# Side-chain chemistry at an antibody interface with bacterial thioredoxin

The surface around the active site of bacterial thioredoxin posed a mixed chemical problem. An exposed tryptophan, a proline and several aliphatic side chains lay close to an arginine, a glutamine and open stretches of backbone. A binder had to cover the nonpolar groups without leaving their polar neighbours stripped of water and short of partners.

The target sequence was: MPASDTPLDVNATDFDDIIQQASVPVLVDFWASWCGPCQAAAPEVAKLAKSNAGKALVLKVNTEQQQALAARYGVRSIPFFAVFKNGQIHWQQAGLMSAAQLNQALHS

The starting antibody Fv, comprising VH and VL, was: VH: EVTLKESGPALVKPTQTLTLTCTFSGFSLSDPYVAVGWIRQPPGKALEWLANIFGRDKKAYNPSLKNRLTISKDTSKNQVVLTMTNMDPVDTATYYCARLYRVIFDVWGQGTMVTVSS VL: DIQMTQSPSSLSASVGDRVTITCLASEDIIGMLAWYQQKPGKAPKLLIYAAEDLESGVPSRFSGSGSGTDYTLTISSLQPEDFATYYCQQYFSSSKTFGGGTKVEIK

Folding the sequences together gives this model.
């Protein structure tokens, strides 16, 4: 799957397919439209996706639409970020993150 | 130290508009993690959320009261203002402002009692 | 709106008792639930967030658990200062809703 230069909004089926097939690291942003800190994080997540085009994937999962997926990864506070490598969770953290912090996690 | 304090009238007549001000210190609405919200509690009854506002002007209102509520901020004065129109005796309550931090109400003001009667 | 149903509405217990308060959400809130304590004449105080995480300074006798729609606050050994009303609150949706409260009376 070729990497995009923008974050990709995904449902549970597409999420599973991408995580299983990706040959690059995948950062996932769990968010909701009502969440002010998620709104503050959005430009940082967009910067991350642009700077990592071809080198990583950036996904967005709406927690109100994907309750089961969010629950699977223990998402109980948003924004919540997770990095997947080779289909397995590598790193996760709740809270607002800069593009630099997320990039460090992505390539750690 | 984070503090919030409510101010406004103790008595309001039916049909009048209530204006409440929350003055806070120890944080700023320029912080993207932070909102200020309003919650009320009628005497002897449960808490009811009214509204909240983030520093980037994202607002939310209780749907059952949405047409009666307006929330605004003055970041330079560290104030948030709630306006509630067409007050009725059933709106008699203690009104709290509280900090919403990482989407959780973590610090509350002392509350102000507002009585609505003729 | 997501309705939050607390039970019991009130209870009496002795110092040292284990007290359990339940909160049922009308839909899955994925653990985005807080518990507050309110003493008479005072503002609510945050005890627990994310269903099970204790706020700083909260005694360890308080614990939270649950998932999906069913959540529990437990006081493992009730103390005289725990006389209060307890509220759950969901923050999963933009329309924040509180439970009806549980009044705990010390006997």
């Amino acid at each position: 799957m070729p990497a995009s230069d923008t974050p990709l909004d995904v449902n549970a089926t597409d999420f599973d397919d991408i995580i299983q097939q990706a040959s690059v690291p995948v950062l996932v942003d769990f968010w909701a439209s009502w969440c002010g800190p998620c709104q503050a994080a959005a430009p940082e997540v967009a910067k991350l996706a642009k700077s990592n085009a071809g080198k990583a994937l950036v996904l967005k999962v709406n927690t109100e639409q994907q309750q089961a997926l969010a629950a699977r990864y223990g998402v109980r506070s948003i924004p919540f970020f997770a990095v997947f490598k080779n289909g397995q969770i590598h790193w996760q953290q709740a809270g607002l993150m800069s593009a630099a912090q997320l990039n460090q996690a992505l390539h750690s | 130290e984070v503090t919030l304090k409510e101010s406004g009238p103790a008595l309001v007549k039916p049909t009048q508009t209530l204006t409440l001000t929350c003055t806070f210190s120890g944080f700023s609405l320029s912080d993207p993690y932070v909102a200020v919200g309003w919650i009320r509690q009628p005497p002897g009854k449960a808490l009811e959320w009214l509204a909240n506002i983030f520093g980037r002007d994202k607002k939310a209102y209780n749907p059952s009261l949405k047409n009666r509520l307006t929330i605004s901020k003055d970041t330079s004065k560290n104030q948030v203002v709630l306006t509630m129109t067409n007050m009725d005796p059933v709106d008699t309550a203690t009104y709290y402002c509280a900090r919403l931090y990482r989407v959780i109400f973590d610090v509350w003001g002392q509350g102000t009692m507002v009585t609505v009667s003729s | 709106d997501i309705q939050m149903t607390q039970s019991p509405s009130s209870l009496s217990a002795s110092v040292g008792d284990r007290v359990t308060i339940t909160c049922l959400a009308s839909e899955d809130i994925i653990g985005m639930l807080a518990w507050y304590q309110q003493k008479p004449g005072k503002a609510p105080k945050l005890l627990i967030y994310a269903a099970e995480d204790l706020e700083s300074g909260v005694p360890s006798r308080f614990s939270g658990s649950g998932s999906g729609t069913d959540y529990t606050l437990t006081i493992s050994s009730l103390q005289p200062e725990d006389f209060a009303t307890y509220y759950c609150q969901q923050y999963f949706s933009s329309s924040k809703t509180f439970g009806g409260g549980t009044k705990v009376e010390i006997k």

All structures and binding outcomes here were predictions, with no experimental measurements behind them. Residues were numbered sequentially along each chain, not by an antibody scheme. Binder residues carry the prefix VH or VL, and unprefixed residues belong to the target. Each round compared a variant with the parent sequence, the best design up to that point.

## Round 1: VH P32→Y and VH A35→S

Against the parent sequence, VH P32→Y with VH A35→S likely lost on binding. VH P32, in CDR-H1, had rested against target A40 and L96, whereas VH A35 had made no lasting contact. The variant could not be placed reliably on the target. Tyrosine may have been too bulky for the proline's space, but the two mutations were not separated.

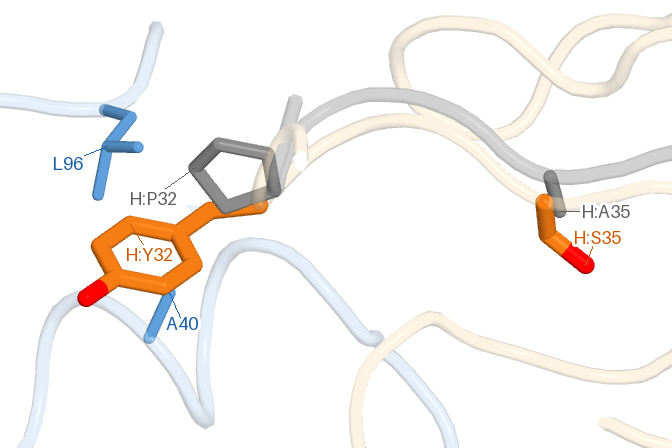
VH P32→Y and VH A35→S are shown with target A40 and L96, with old side chains in gray, new ones in orange and target residues in blue. In every panel, a dashed line is a polar contact in that particular model; the text counts only contacts that most of the models share.

## Round 2: VH P32→S

With VH P32→S, the predicted association with thioredoxin seemed to deteriorate. Again, no dependable binding geometry emerged. Since variants with both a large and a small replacement fell behind, size alone was an unlikely explanation. Proline probably helped by restraining the loop while offering a compact nonpolar surface to A40 and L96.

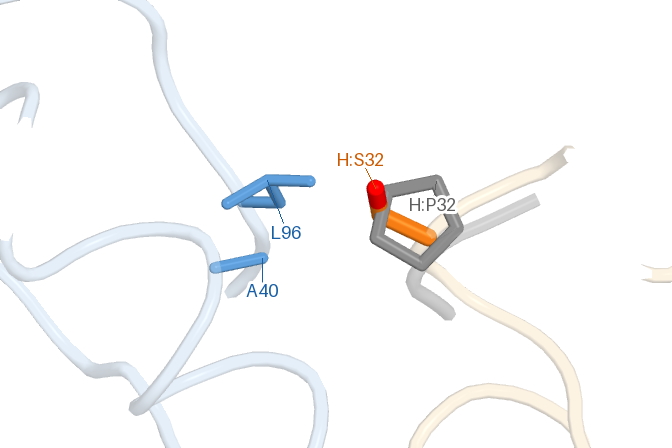
VH P32→S is shown with target A40 and L96.

## Round 3: VH Y33→E

Were VH Y33→E adopted, the target was expected to be held far more tightly. The CDR-H1 tyrosine had lain against target P37, G95 and L96 and hydrogen-bonded to the L96 backbone. Glutamate kept the packing and hydrogen bond at L96 but gave up the other contacts. A flexible carboxylate may have suited the exposed backbone better, although the contacts did not explain so large a gain. The mutation was carried forward.

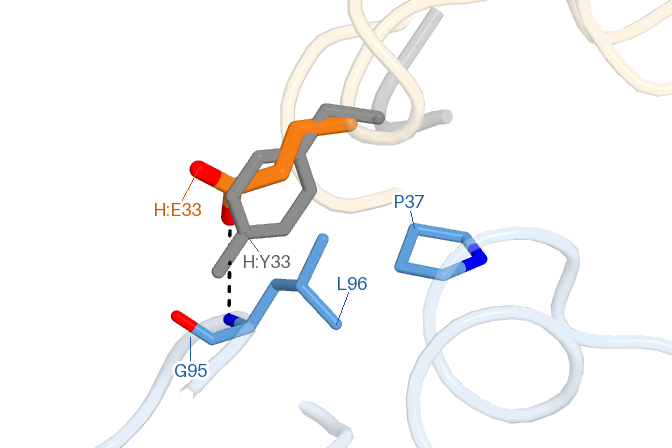
VH Y33→E is shown with target P37, G95 and L96.

## Round 4: VH G55→W and VH V103→L

The mutant bearing VH G55→W and VH V103→L was predicted to be affinity-enhancing. In CDR-H2, where glycine had made no stable contact, tryptophan hydrogen-bonded to the target G36 backbone and leaned on A40. In CDR-H3, valine had reached only W34, while the longer leucine also met C35, P37 and I78.

Elsewhere, VL E27 gained a hydrogen bond to Q67 and VL I30 reached V75. VH E33 and VL Y91 lost their hydrogen bonds to the target backbone, and VH R56 left A40. Greater nonpolar burial plausibly outweighed these losses, though neither mutation could be credited alone. Both entered the parent sequence.

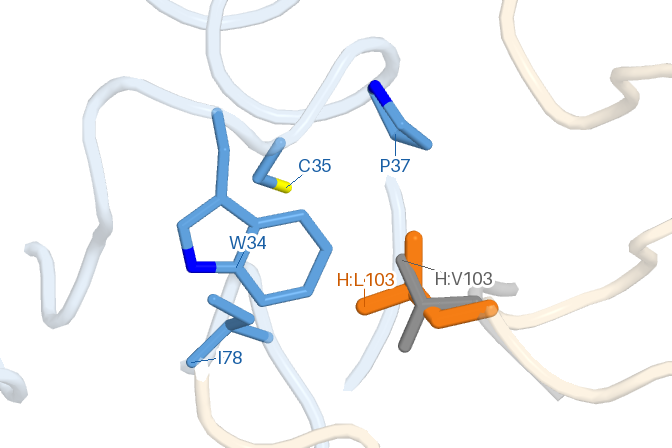
VH V103→L is shown with target W34, C35, P37 and I78.

## Round 5: VL A50→R and VL S93→L

Applied to the parent sequence, VL A50→R with VL S93→L strongly disfavored predicted binding. The backbone of VL A50, in CDR-L2, had hydrogen-bonded to target R76, and VL S93, in CDR-L3, had only grazed W34 and E64. The modelled complex was too uncertain to assign new contacts. Crowding and repulsion between the new arginine and R76 were plausible, but the leucine may also have contributed.

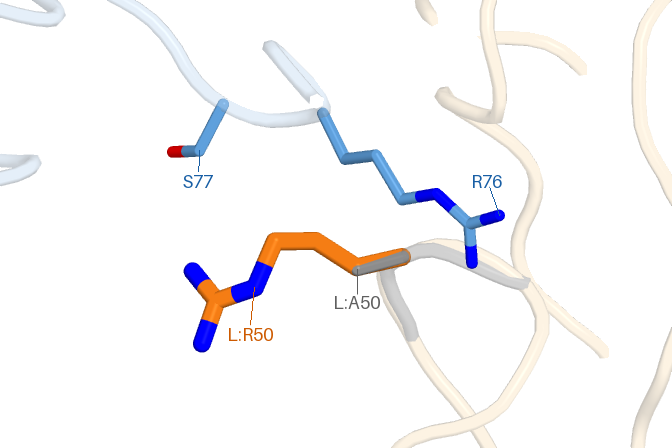
VL A50→R is shown with target R76 and S77, with the variant laid onto the earlier design's pose.

## Round 6: VH A60→L and VL G31→S

Against the parent sequence, VH A60→L with VL G31→S likely won on predicted binding. The CDR-H2 alanine had lacked a consistent contact, whereas leucine reached target W34. In CDR-L1, serine settled against R76, which glycine had scarcely touched.

Around them, VL A50 gained packing against R76, VL D53 formed a salt bridge with it, and VL K96 met W34, while VL I30 left V75. The pair appeared to enclose the target's tryptophan and arginine more fully, and both mutations were retained.

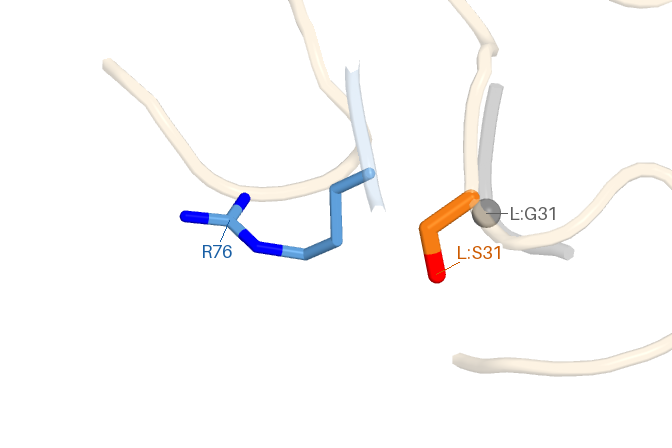
VL G31→S is shown with target R76.

## Round 7: VL E27→R and VL I30→D

With VL E27→R and VL I30→D, both in CDR-L1, the modelled association seemed to deteriorate sharply. Arginine preserved the glutamate's hydrogen bond to target Q67. Isoleucine had covered T63 and Q67, whereas aspartate touched and hydrogen-bonded to Q67 alone. VH E33 also regained its bond to the L96 backbone. The extra hydrogen bonds were evidently not enough, perhaps because a carboxylate was costly to desolvate where a hydrocarbon had sat. The charge reversal at VL position 27 could also have mattered.

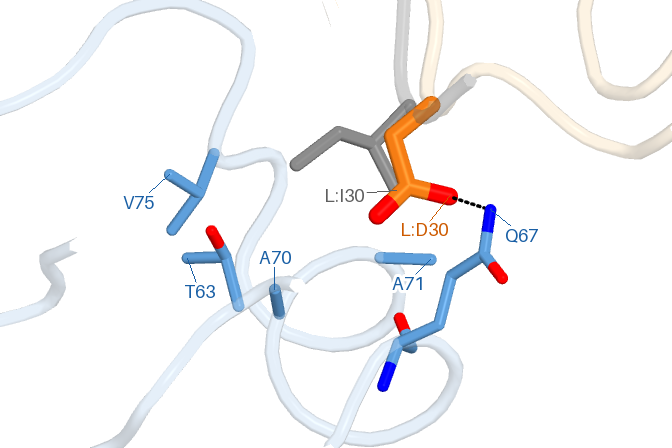
VL I30→D is shown with target T63, Q67, A70, A71 and V75.

## Round 8: VH F54→Y and VL M32→L

Were VH F54→Y and VL M32→L adopted, the target was expected to be held more weakly. The CDR-H2 phenylalanine had covered target G36 and P37, but tyrosine kept only G36. The CDR-L1 methionine had spanned W34, R76, S77 and I78, but leucine kept only R76 and S77. VH K58 also lost contact with W34. Both seemingly conservative changes thus thinned the nonpolar packing, a likely source of the decline.

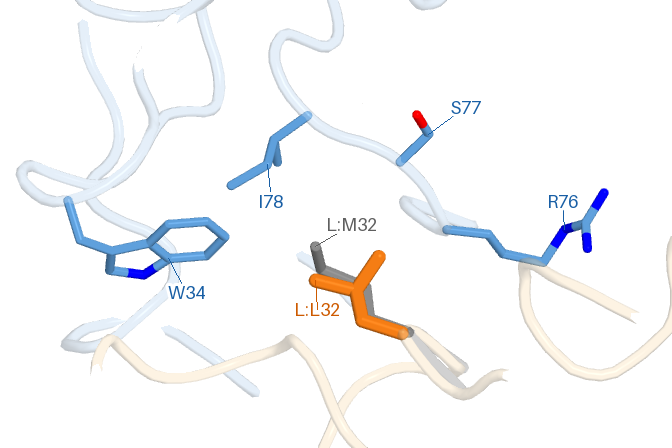
VL M32→L is shown with target W34, R76, S77 and I78.

## Round 9: VL S31→L and VL Y91→F

The prediction classed the mutant bearing VL S31→L and VL Y91→F as affinity-reducing. Leucine lay against target R76 as serine had. In CDR-L3, phenylalanine brushed W34 and R76, like tyrosine, and also S77. VH L103 lost C35, and VL I30 exchanged T63 for V75. Each mutation removed a hydroxyl near the target arginine, which may have mattered, but the direct contacts offered little explanation.

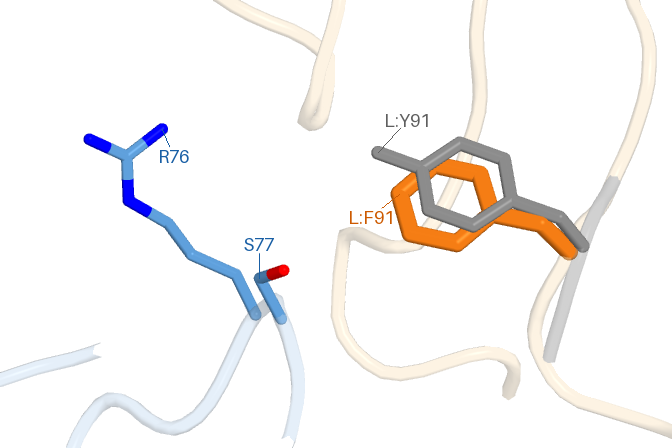
VL Y91→F is shown with target R76 and S77.

## Round 10: VL I30→T and VL Y91→N

Applied to the parent sequence, VL I30→T with VL Y91→N disfavored computed binding. Threonine abandoned the isoleucine's contacts with target T63 and Q67, instead touching A71 and hydrogen-bonding to the V75 backbone. Asparagine kept the tyrosine's faint contact with W34 but not with R76, and VL M32 shifted from I78 to V75. As in round 7, a new hydrogen bond at VL position 30 did not appear to repay the accompanying losses.

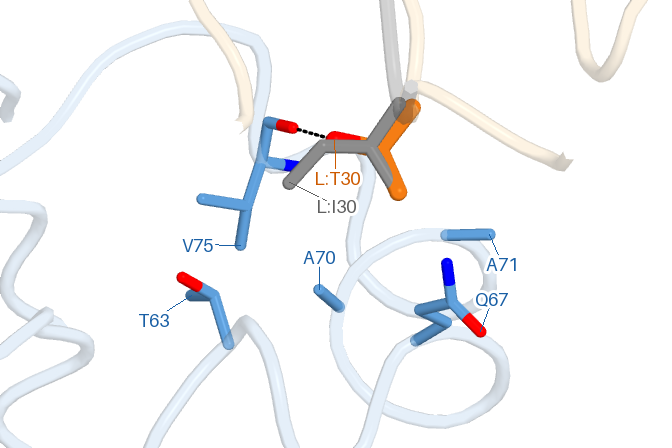
VL I30→T is shown with target T63, Q67, A70, A71 and V75.

## Round 11: VL M32→F and VL K96→L

Against the parent sequence, VL M32→F with VL K96→L likely lost heavily on predicted binding. Phenylalanine retained the methionine's contacts with target R76, S77 and I78 but traded W34 for V75. The CDR-L3 lysine had also lain against W34, whereas leucine found no steady partner. In addition, VH L103 lost P37, VL I30 lost T63, and VL E27 lost its hydrogen bond to Q67. Withdrawing two side chains from W34 may have loosened the wider interface.

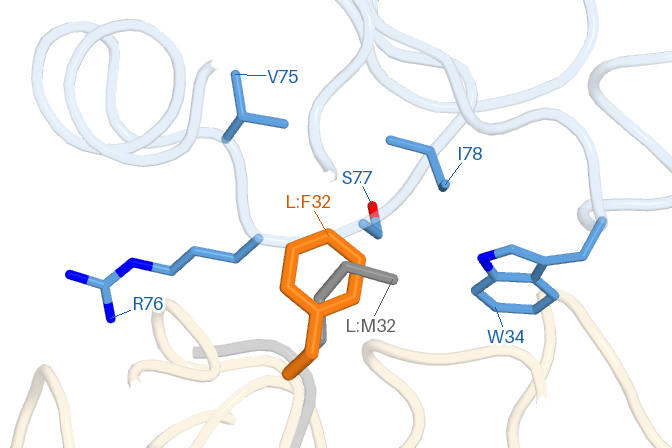
VL M32→F is shown with target W34, V75, R76, S77 and I78.

## Round 12: VH L103→D

With VH L103→D, the computed association seemed to deteriorate greatly. Leucine had contacted target W34, C35, P37 and I78, but aspartate kept only W34, from which VL K96 also withdrew. This single mutation showed the importance of the position directly. The likely cause was lost packing combined with the cost of placing a charge against a nonpolar patch.

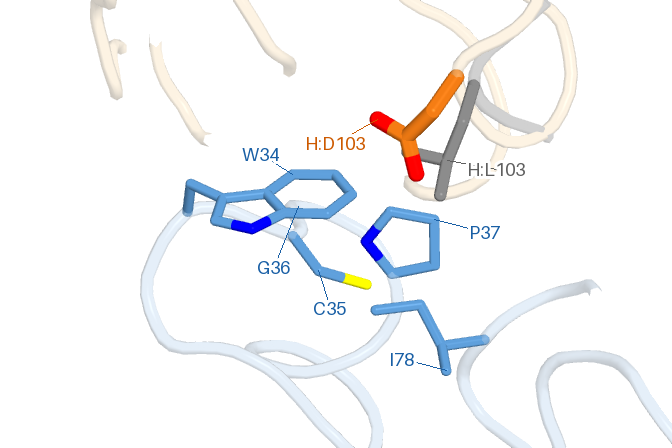
VH L103→D is shown with target W34, C35, G36, P37 and I78.

## Round 13: VH E33→T and VL F92→N

Were VH E33→T and VL F92→N adopted, the target was expected to be held far more weakly. VH E33 had rested on target L96. VL F92, in CDR-L3, had covered T63, E64 and Q67 while its backbone hydrogen-bonded to W34. No trustworthy arrangement was obtained for the variant. Both replacements were shorter and may have failed to reach these partners, but their shares of the loss remained unknown.

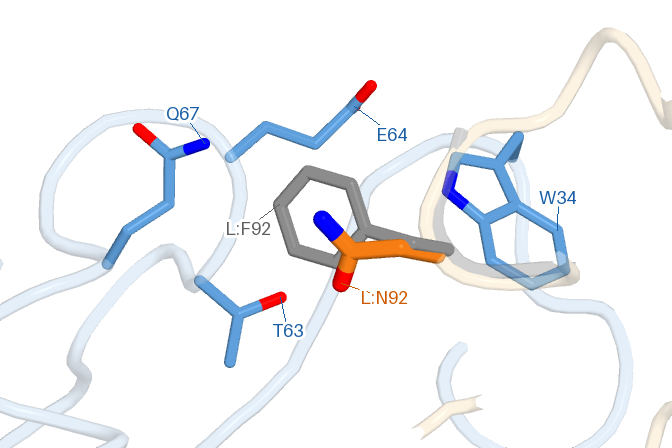
VL F92→N is shown with target W34, T63, E64 and Q67, with the variant laid onto the earlier design's pose.

## Round 14: VH F54→M and VH W55→N

The mutant bearing VH F54→M and VH W55→N was predicted to be roughly affinity-neutral. Methionine only skimmed target W34 and G36, where phenylalanine had covered G36 and P37. Asparagine lost both the tryptophan's hydrogen bond to G36 and its contact with A40. These losses did not explain a tie, which suggested that this part of CDR-H2 contributed less than its contacts implied. The parent sequence was kept.

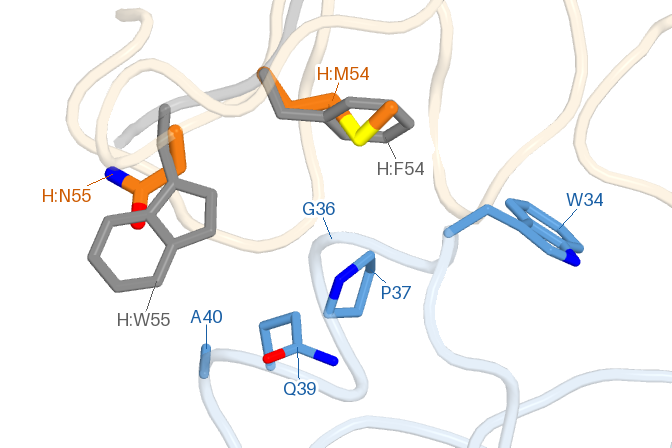
VH F54→M and VH W55→N are shown with target W34, G36, P37, Q39 and A40.

## Round 15: VH F54→M and VL F92→I

Applied to the parent sequence, VH F54→M with VL F92→I strongly disfavored modelled binding. Methionine again made only glancing contacts. Isoleucine preserved the backbone hydrogen bond to target W34 but lost the ring's packing against T63, E64 and Q67. VH W55 lost its bond to G36, and VL I30 exchanged T63 for A71. Because VH F54→M had been tolerated in round 14, the VL mutation was the likelier cause, although neither was tested alone.

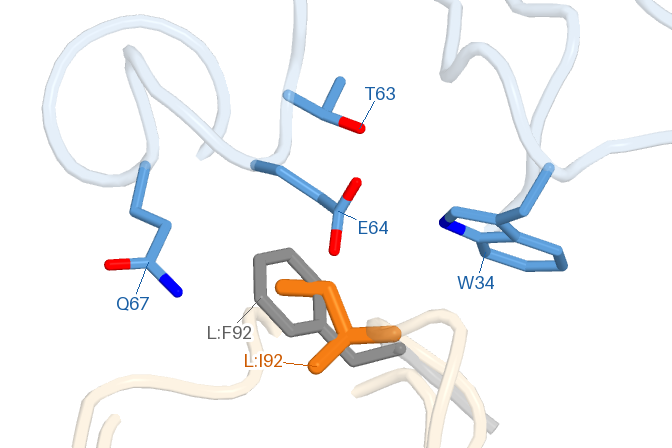
VL F92→I is shown with target W34, T63, E64 and Q67.

## Round 16: VL S93→L

Against the parent sequence, VL S93→L likely lost on predicted binding. Serine had lightly touched target W34 and E64, whereas leucine pressed against E64. It may have shielded that carboxylate from water without offering a polar partner. The loss was smaller than in round 5, suggesting that VL A50→R had added its own penalty there, although the parent sequences differed.

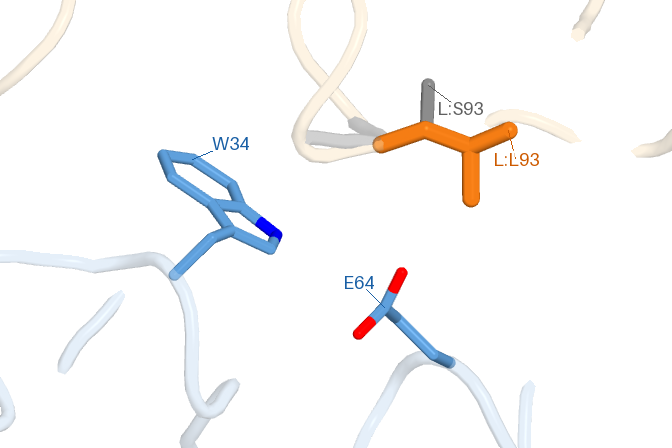
VL S93→L is shown with target W34 and E64.

## The resulting design and the preferences of the site

The best design overall arose in round 6 and was predicted to bind far better than the start. It carried VH Y33→E, VH G55→W, VH A60→L, VH V103→L and VL G31→S.

Its sequence was: VH: EVTLKESGPALVKPTQTLTLTCTFSGFSLSDPEVAVGWIRQPPGKALEWLANIFWRDKKLYNPSLKNRLTISKDTSKNQVVLTMTNMDPVDTATYYCARLYRLIFDVWGQGTMVTVSS VL: DIQMTQSPSSLSASVGDRVTITCLASEDIISMLAWYQQKPGKAPKLLIYAAEDLESGVPSRFSGSGSGTDYTLTISSLQPEDFATYYCQQYFSSSKTFGGGTKVEIK

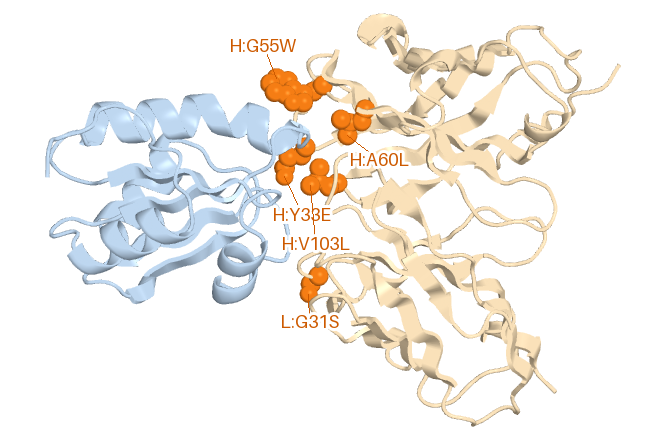
The whole final complex is shown with the target in pale blue, the binder in pale orange and side chains that differ from the start as orange spheres.

The predictions favored nonpolar enclosure of target W34 and its neighbours, provided by VH L103, VH L60 and VL M32, with VH K58, VL S94 and VL K96 alongside. Single mutations gave the firmest evidence, supporting leucine over aspartate at VH position 103 and, beside L96, proline at VH position 32 and glutamate over tyrosine at VH position 33. Paired mutations pointed more tentatively to an aromatic VL F92 and an aliphatic VL I30 over T63 and Q67, and to the flexible, unbranched VL M32. Around R76, the favored arrangement combined small residues, VL S31 and VL A50, with the acidic VL D53. VH positions 54 and 55 appeared more tolerant.

The predictions argued against charge on the nonpolar patch and leucine at VL position 93 beside E64. Less directly, they disfavored an arginine facing R76 and the exchange of established packing for an extra hydrogen bond.